Side-chain replacements in a nanobody directed at an Enterobacterales plasmid stabilization protein

The nanobody covers a surface of the plasmid stabilization protein formed by an N-terminal strand, a neighbouring helix and the loop that follows it. Acidic side chains line the helix, alongside exposed aliphatic and aromatic groups. Nothing described here has been made or assayed, so all structures and binding effects are computational predictions.

Target sequence: MAYTVIFSPAAERQITDLHDYIAVHGSQMIADRFISELLDYLDGFIIFPERGNRRDDIRPGLRITHFRHRTVIAFAVDDEQILIAGIYHGGQSYD

Starting nanobody (VHH, 122 residues): QVQLQESGGGLVQAGGSLRLSCAASGNTSGIRVTGWYRQAPGKEREFVAGILRLGGTLYADSVKGRFTISRDNAKNTVYLQMNSLKPEDTAVYYCAVAVQLGDTWGLYDDYWGQGTQVTVSS

In silico complex, binder last:
């Protein structure tokens, strides 16, 4: 049974901001490719929603995983829905 | 509509290897993810391995380092190479795909194969 993947309003904004940042500092093509690869990674949540590290210490039900070294994805799984709560990009490594 | 045909299952001794195949036919253009699942008697179906449209791979912890998923796009076929098999890998193995509905991100249909039996004897 497949899950539905949805973005919070904050995560939608974070994706848009990340795309715009990469487009300005690189190119439209580089930005489009990065976002396409990120969305492809997020498609994987359909088949393996229980991945990542639980961070109930931050918020009940929260999970953290990362895409590449520098992008952290915060998400929660509820019934057959996966909510992408936030997408954080920077120089920090996920511990 | 997508049809999936698994093959490659069978009986193998512990420590042995098998290669499963999942051939897709029909309207395959919308496939975003292909996965392998398994179900042992008396247990719930569990995720084994998956491959994403752009080539990323995912593995359950129980099979990491032993199983490898791969894809041949020319044949619309996904493979699961299973090495170092253990009796606990005994299960019916199912291939499944997720197909994006229209242009809506995050909304999918899934299609499943009929399953292929893998039996690992000690």
């Amino acid at each position: 049974m497949a899950y539905t993947v949805i973005f919070s309003p904050a995560a939608e904004r974070q994706i848009t901001d990340l795309h715009d940042y990469i487009a300005v500092h690189g190119s439209q093509m580089i930005a489009d490719r990065f976002i396409s690869e990120l969305l492809d990674y997020l498609d994987g949540f359909i088949i393996f929603p229980e991945r990542g590290n639980r961070r109930d210490d931050i918020r009940p039900g929260l999970r953290i995983t990362h895409f590449r070294h520098r992008t952290v994805i915060a998400f929660a799984v509820d019934d057959e829905q996966i909510l992408i709560a936030g997408i954080y990009h920077g120089g920090q490594s996920y511990d | 509509q997508v049809q999936l045909q698994e093959s490659g299952g069978g009986l193998v001794q512990a420590g042995g290897s098998l290669r499963l195949s999942c051939a897709a036919s029909g309207n395959t253009s919308g496939i975003r993810v292909t996965g392998w699942y398994r179900q042992a008697p008396g247990k719930e179906r569990e995720f084994v391995a998956g491959i994403l449209r752009l080539g990323g791979t995912l593995y359950a912890d129980s099979v990491k380092g032993r199983f490898t998923i791969s894809r041949d796009n020319a044949k619309n076929t996904v493979y699961l190479q299973m090495n170092s098999l253990k009796p606990e890998d005994t299960a019916v193995y199912y291939c499944a795909v997720a197909v994006q509905l229209g242009d809506t991100w995050g909304l999918y249909d899934d299609y499943w194969g009929q399953g292929t039996q893998v039996t690992v004897s000690s």

Residues are numbered sequentially along each chain, not by an antibody scheme. In the starting model, binder V33, Y37, F47 and L58 gather around target I47, while binder R32 forms a salt bridge with target D43. CDR2 lies over target E37 and D40, and CDR3 reaches from the helix to the strand. Every replacement is in the binder, and each trial is compared with the parent, the best design up to that point.

Trial 1. L54R/D110L is predicted to be beneficial. In CDR2, R54 keeps the leucine's contacts with target E37 and D40 and adds a salt bridge to E37. In CDR3, position 110 trades contact with target A2 for nonpolar packing against Y3 and I46. Both replacements suit their surroundings, and their contributions cannot be separated. This variant becomes the parent.

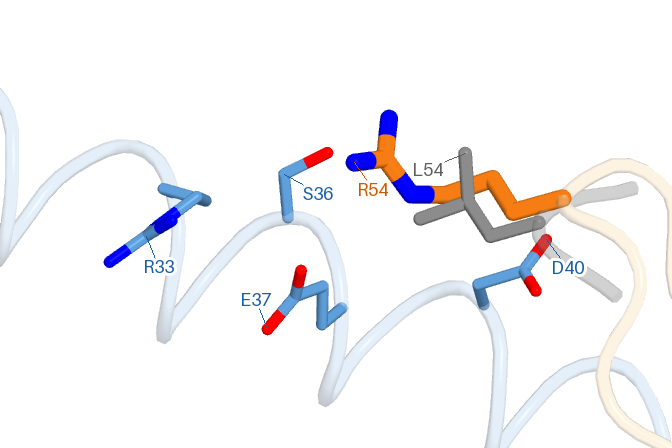
L54R is shown near target R33, S36, E37 and D40, with the old side chain in gray, the new one in orange and target residues in blue. Here and below, any dashes link polar atoms that lie close in one sampled model; the text goes by what most predictions agree on, which may be fewer bonds.

Trial 2. G35S/L107H sharply reduces predicted binding. In the parent, G35 (CDR1) only grazes target I47, and L107 (CDR3) lies loosely beside target A2, Y3 and T4. The variant cannot be placed reliably on the target, and these marginal contacts do not explain why. The parent is retained.

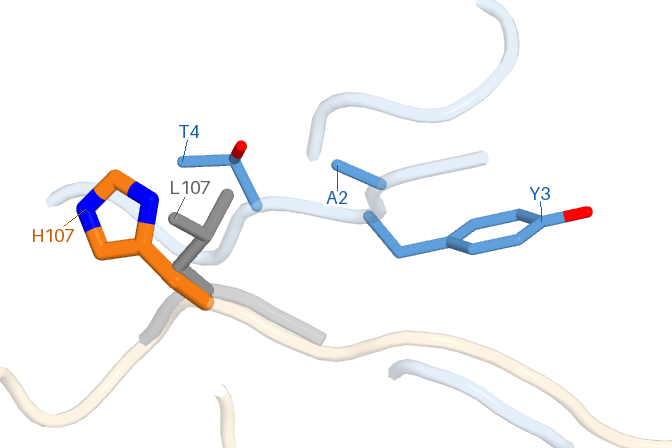
L107H is shown with target A2, Y3 and T4.

Trial 3. V33I/L58V is predicted to be strongly deleterious and is discarded. Parent V33 (CDR1) rests against target D43 and I47, and L58 (CDR2) against target R51. No dependable complex emerges for the variant. Both replacements preserve hydrophobicity, so shape may be the difficulty at one site or both.

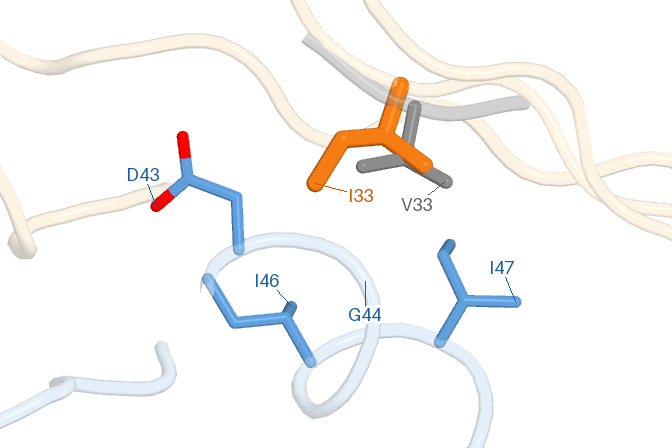
V33I is shown with target D43, G44, I46 and I47.

Trial 4. R53F leaves predicted binding essentially unchanged. This CDR2 arginine has little contact with target D40. The phenylalanine hydrogen-bonds to D40 through its backbone, which requires no particular side chain, and binder R32 gains a salt bridge to the same aspartate. The charge at 53 appears dispensable, but the replacement is not adopted.

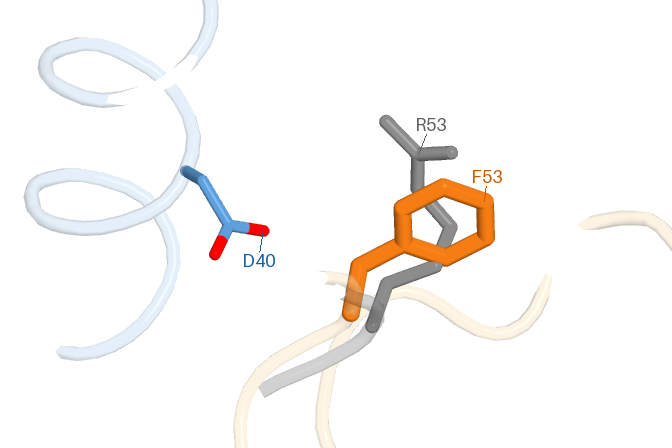
R53F is shown beside target D40.

Trial 5. With R32K/L110A, predicted affinity falls. The CDR1 lysine still touches target D43 but lacks the arginine's salt bridge. A110 hardly reaches target Y3 and loses I46, and binder L58 parts from target R51. Either the lost ion pair or the reduced packing could be responsible, and the parent stands.

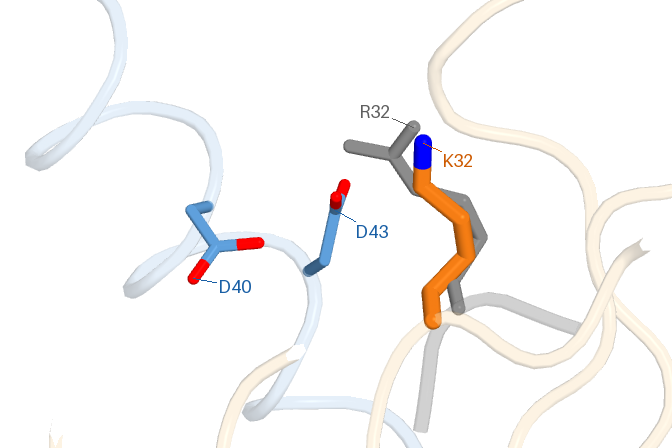
R32K is shown with target D40 and D43.

Trial 6. Y108M/D109I, in CDR3, causes a large drop in predicted affinity and is rejected. Y108 packs against target Y3, V5, D43 and I46, with a hydrogen bond to D43 and a backbone bond to Y3. Methionine keeps the backbone bond and contact with D43 and I46 but loses the rest, and binder A98 separates from I46. Position 109 only skims the target's N terminus in either form, making the lost tyrosine the likelier cause.

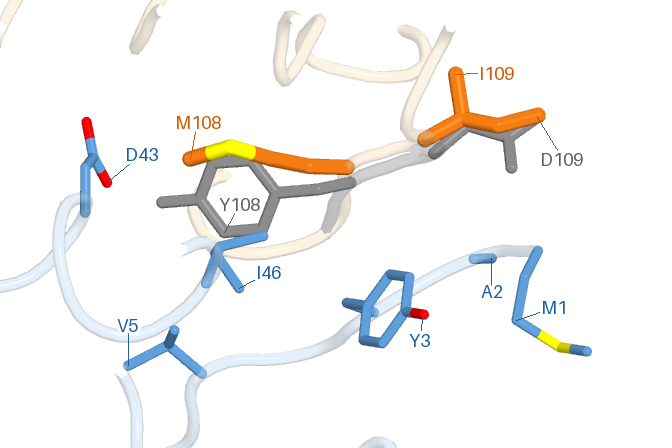
Y108M/D109I is shown with target M1, A2, Y3, V5, D43 and I46.

Trial 7. G50S improves predicted binding and is carried forward. Like the glycine, this CDR2 serine makes only glancing contact with target I47. The differences lie elsewhere: binder R32 gains a salt bridge to target D40, binder R54 exchanges its backbone bond to D40 for a hydrogen bond to target S36, and binder L58 shifts from target R51 to F48. The benefit may therefore be indirect, through a small adjustment of the loops.

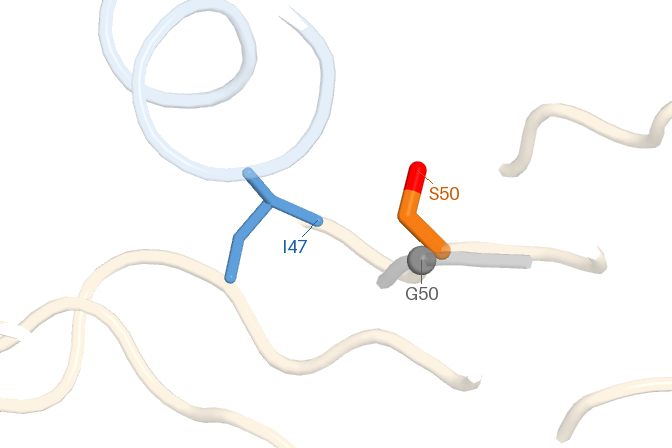
G50S is shown beside target I47.

Trial 8. L52E/W105M is predicted to be deleterious and is not kept. W105 (CDR3) covers target V5, F7, L39 and L42 and hydrogen-bonds to D43, whereas methionine loses both V5 and that bond. E52 (CDR2) adds contact with target Y41 but puts a carboxylate next to D40. Binder R54 also loses its bond to target S36, and binder Y108 its packing against target Y3. Charge repulsion and poorer coverage of the nonpolar patch are both plausible causes.

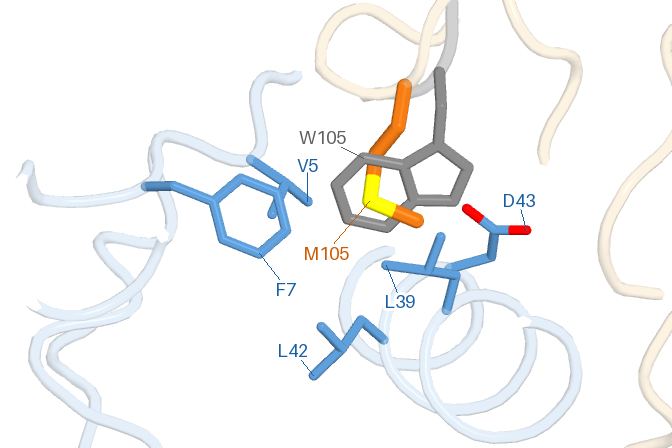
W105M is shown with target V5, F7, L39, L42 and D43.

Trial 9. For A96R/Y108N, predicted binding is greatly reduced, so the parent remains. The variant has no reliable modelled position. In CDR3, a long charged side chain replaces an alanine at the fringe of target I47, and a small amide replaces the ring spanning target Y3, V5, D43 and I46. Either could upset the fit.

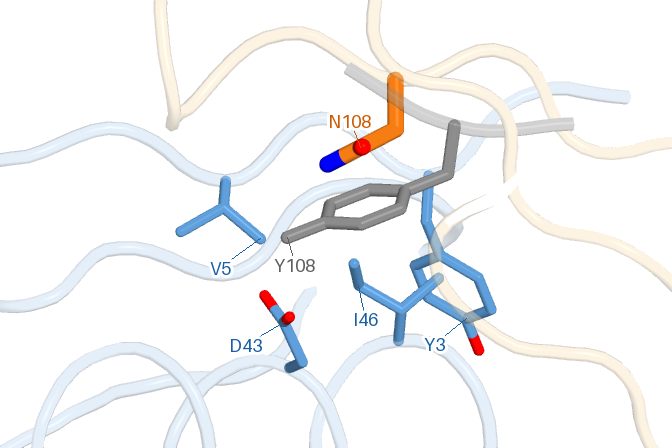
Y108N is shown with target Y3, V5, D43 and I46.

Trial 10. Y108H alone is predicted to be strongly deleterious and is dropped. Histidine preserves the backbone bond to target Y3, the hydrogen bond to D43 and contact with I46, but no longer packs against Y3, V5 or D43. Hydrogen bonding thus seems insufficient here without the larger, less polar ring of tyrosine.

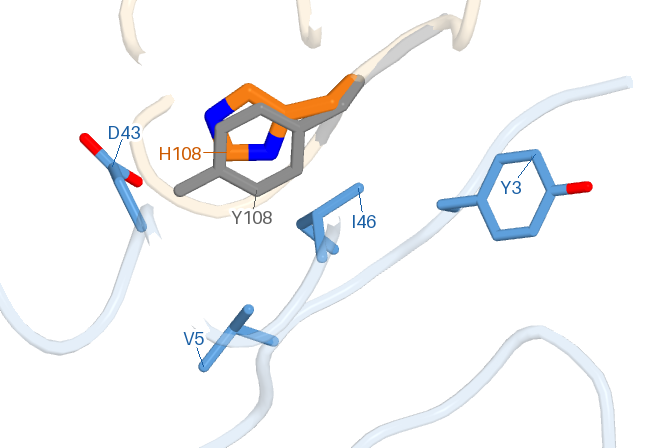
Y108H is shown with target Y3, V5, D43 and I46.

Trial 11. R54Y lowers predicted affinity, and the arginine stays. Tyrosine still lies against target D40, but the hydrogen bond to target S36 disappears, as does the contact of binder L52 with D40. A flexible, positively charged side chain probably suits this acidic stretch of helix better than a rigid ring.

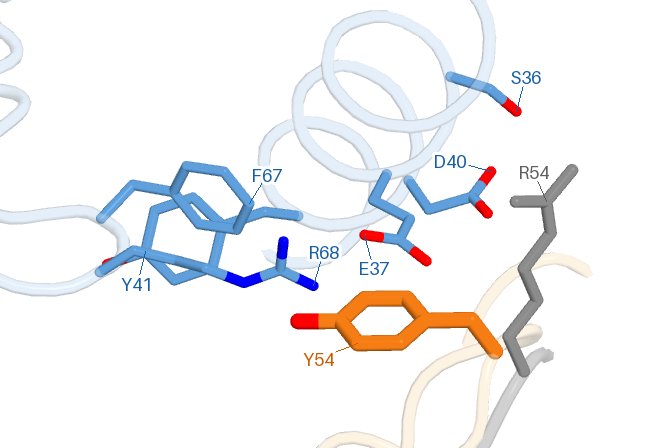
R54Y is shown with target S36, E37, D40, Y41, F67 and R68.

Trial 12. Y108I/L110I brings a steep fall in predicted affinity and is set aside. The bound arrangement is too uncertain to interpret. Isoleucine at 108 can supply neither the ring nor the hydroxyl of tyrosine, which fits the earlier losses at this position. Disturbance of the contact between binder L110 and target Y3 may also contribute.

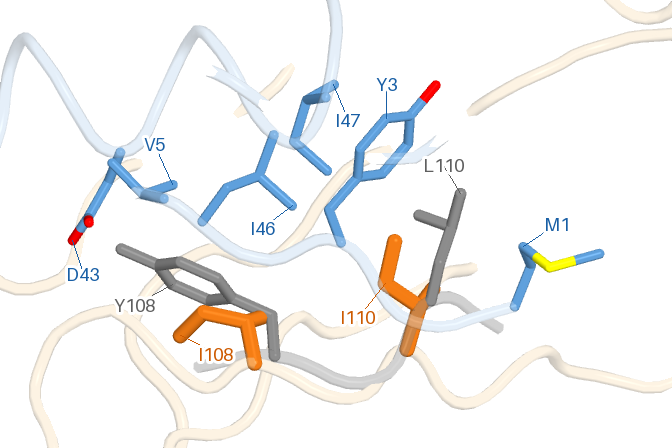
Y108I/L110I is shown with target M1, Y3, V5, D43, I46 and I47.

Trial 13. R32Q/S50K markedly reduces predicted binding, leaving the parent in place. No trustworthy complex is obtained. Glutamine cannot reproduce the salt bridges from R32 to target D40 and D43, and lysine brings a charge close to nonpolar target I47. Their separate effects are unknown.

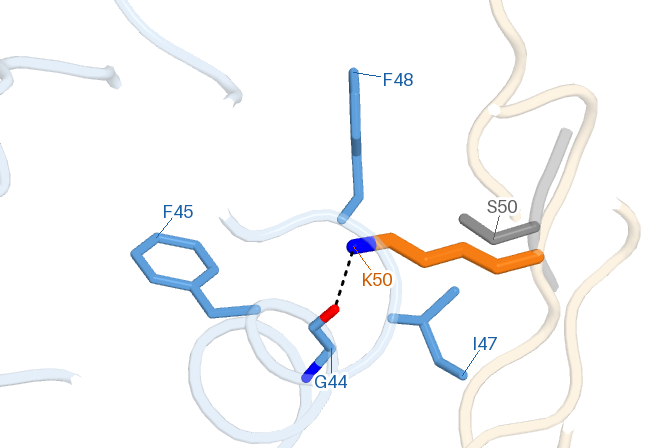
S50K is shown with target G44, F45, I47 and F48.

Trial 14. S50Y/R53F is predicted to be strongly beneficial. Where serine only brushes target I47, tyrosine lies against G44, I47, F48 and R51 and hydrogen-bonds to R51. The absence of a side chain on G44 presumably leaves room for the ring. F53, like R53, scarcely meets target D40. Binder V33 gains contact with target D43, and binder R54 gives up its bond to target S36 while regaining contact with E37 and its backbone bond to D40. Since R53F alone is neutral in trial 4, Y50 is the probable source of the gain. Both replacements pass into the new parent.

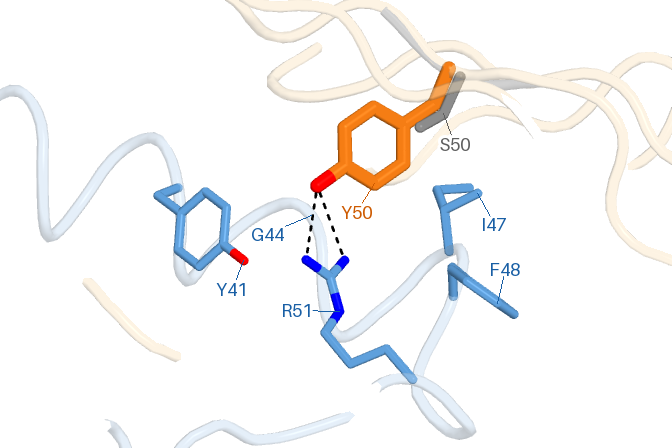
S50Y is shown with target Y41, G44, I47, F48 and R51.

Trial 15. With V33Y/L101F, predicted binding is severely reduced, and the pair is rejected. The variant finds no convincing placement. Parent V33 sits against target D43, G44 and I47, where a tyrosine may be too bulky. L101 (CDR3) is only at the edge of target A2, although an effect of its replacement cannot be excluded.

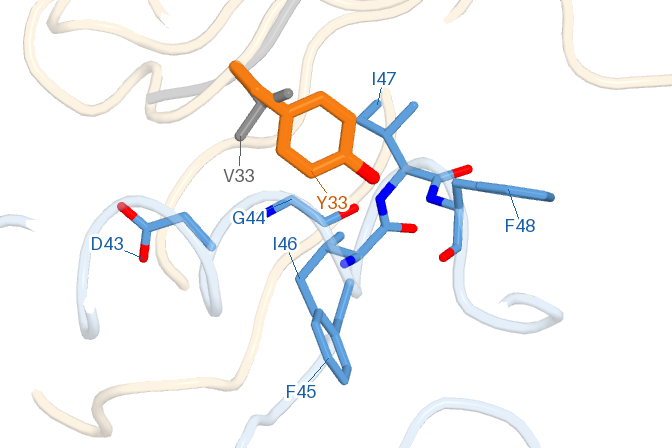
V33Y is laid onto the parent's pose, with target D43, G44, F45, I46, I47 and F48.

Trial 16. Y50N makes predicted affinity fall sharply, so tyrosine is retained. Asparagine only skirts target G44, I47 and R51, and both the F48 contact and the hydrogen bond to R51 are lost. This single replacement isolates the importance of Y50 and suggests that a short polar group cannot fill the site.

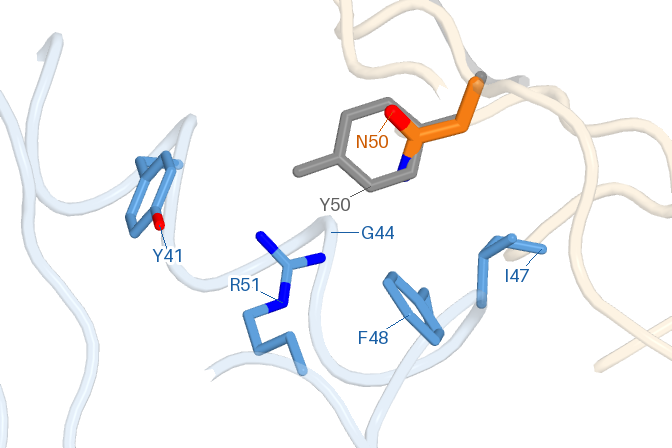
Y50N is shown with target Y41, G44, I47, F48 and R51.

Trial 17. F53Y/A98D is predicted to be highly deleterious and is not adopted. The variant lacks a well-defined binding position. Parent F53 is peripheral to target D40, whereas A98 (CDR3) nestles against target I46 and I47. Burying a carboxylate against these isoleucines is the more likely problem, though it is not tested alone.

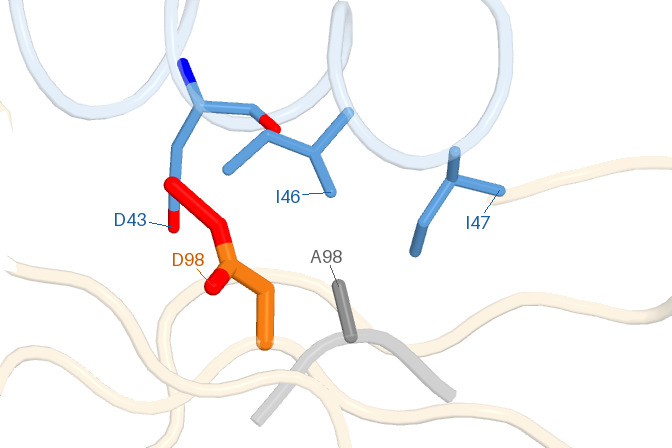
A98D is shown with target D43, I46 and I47.

The best design is that of trial 14, which differs from the start by G50Y/R53F/L54R/D110L. Its predicted binding is greatly improved, and its interface is modelled with confidence.

Final nanobody: QVQLQESGGGLVQAGGSLRLSCAASGNTSGIRVTGWYRQAPGKEREFVAYILFRGGTLYADSVKGRFTISRDNAKNTVYLQMNSLKPEDTAVYYCAVAVQLGDTWGLYDLYWGQGTQVTVSS

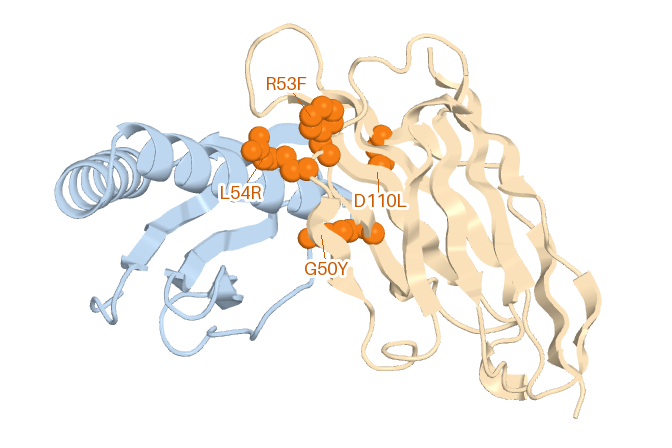
The final complex is shown with the target in pale blue, the binder in pale orange and the side chains that differ from the start as orange spheres.

The predictions favor large aromatic side chains at the main anchors. Binder Y50 covers target G44, I47 and F48 and bonds to R51, while binder Y108 bridges target Y3, V5 and I46 and bonds to D43. Binder W105 over target V5, F7, L39 and L42 also appears useful, although it is never replaced alone. The backbones of binder G106 and Y108 pair with the target strand.

Around target I46 and I47, the favored designs keep compact nonpolar residues at binder 33 and 98, together with framework Y37, and leucine at 110 meets target Y3. They place arginine at binder 32 and 54 along the acidic helix, though neither forms a salt bridge in the final model. Position 53 accepts arginine or phenylalanine. The predictions most clearly disfavor giving up tyrosine at 50 or 108 for a smaller residue, and also disfavor tyrosine at 54. On the weaker evidence of paired replacements, they argue against extra bulk at 33 and against carboxylates facing target D40, I46 or I47.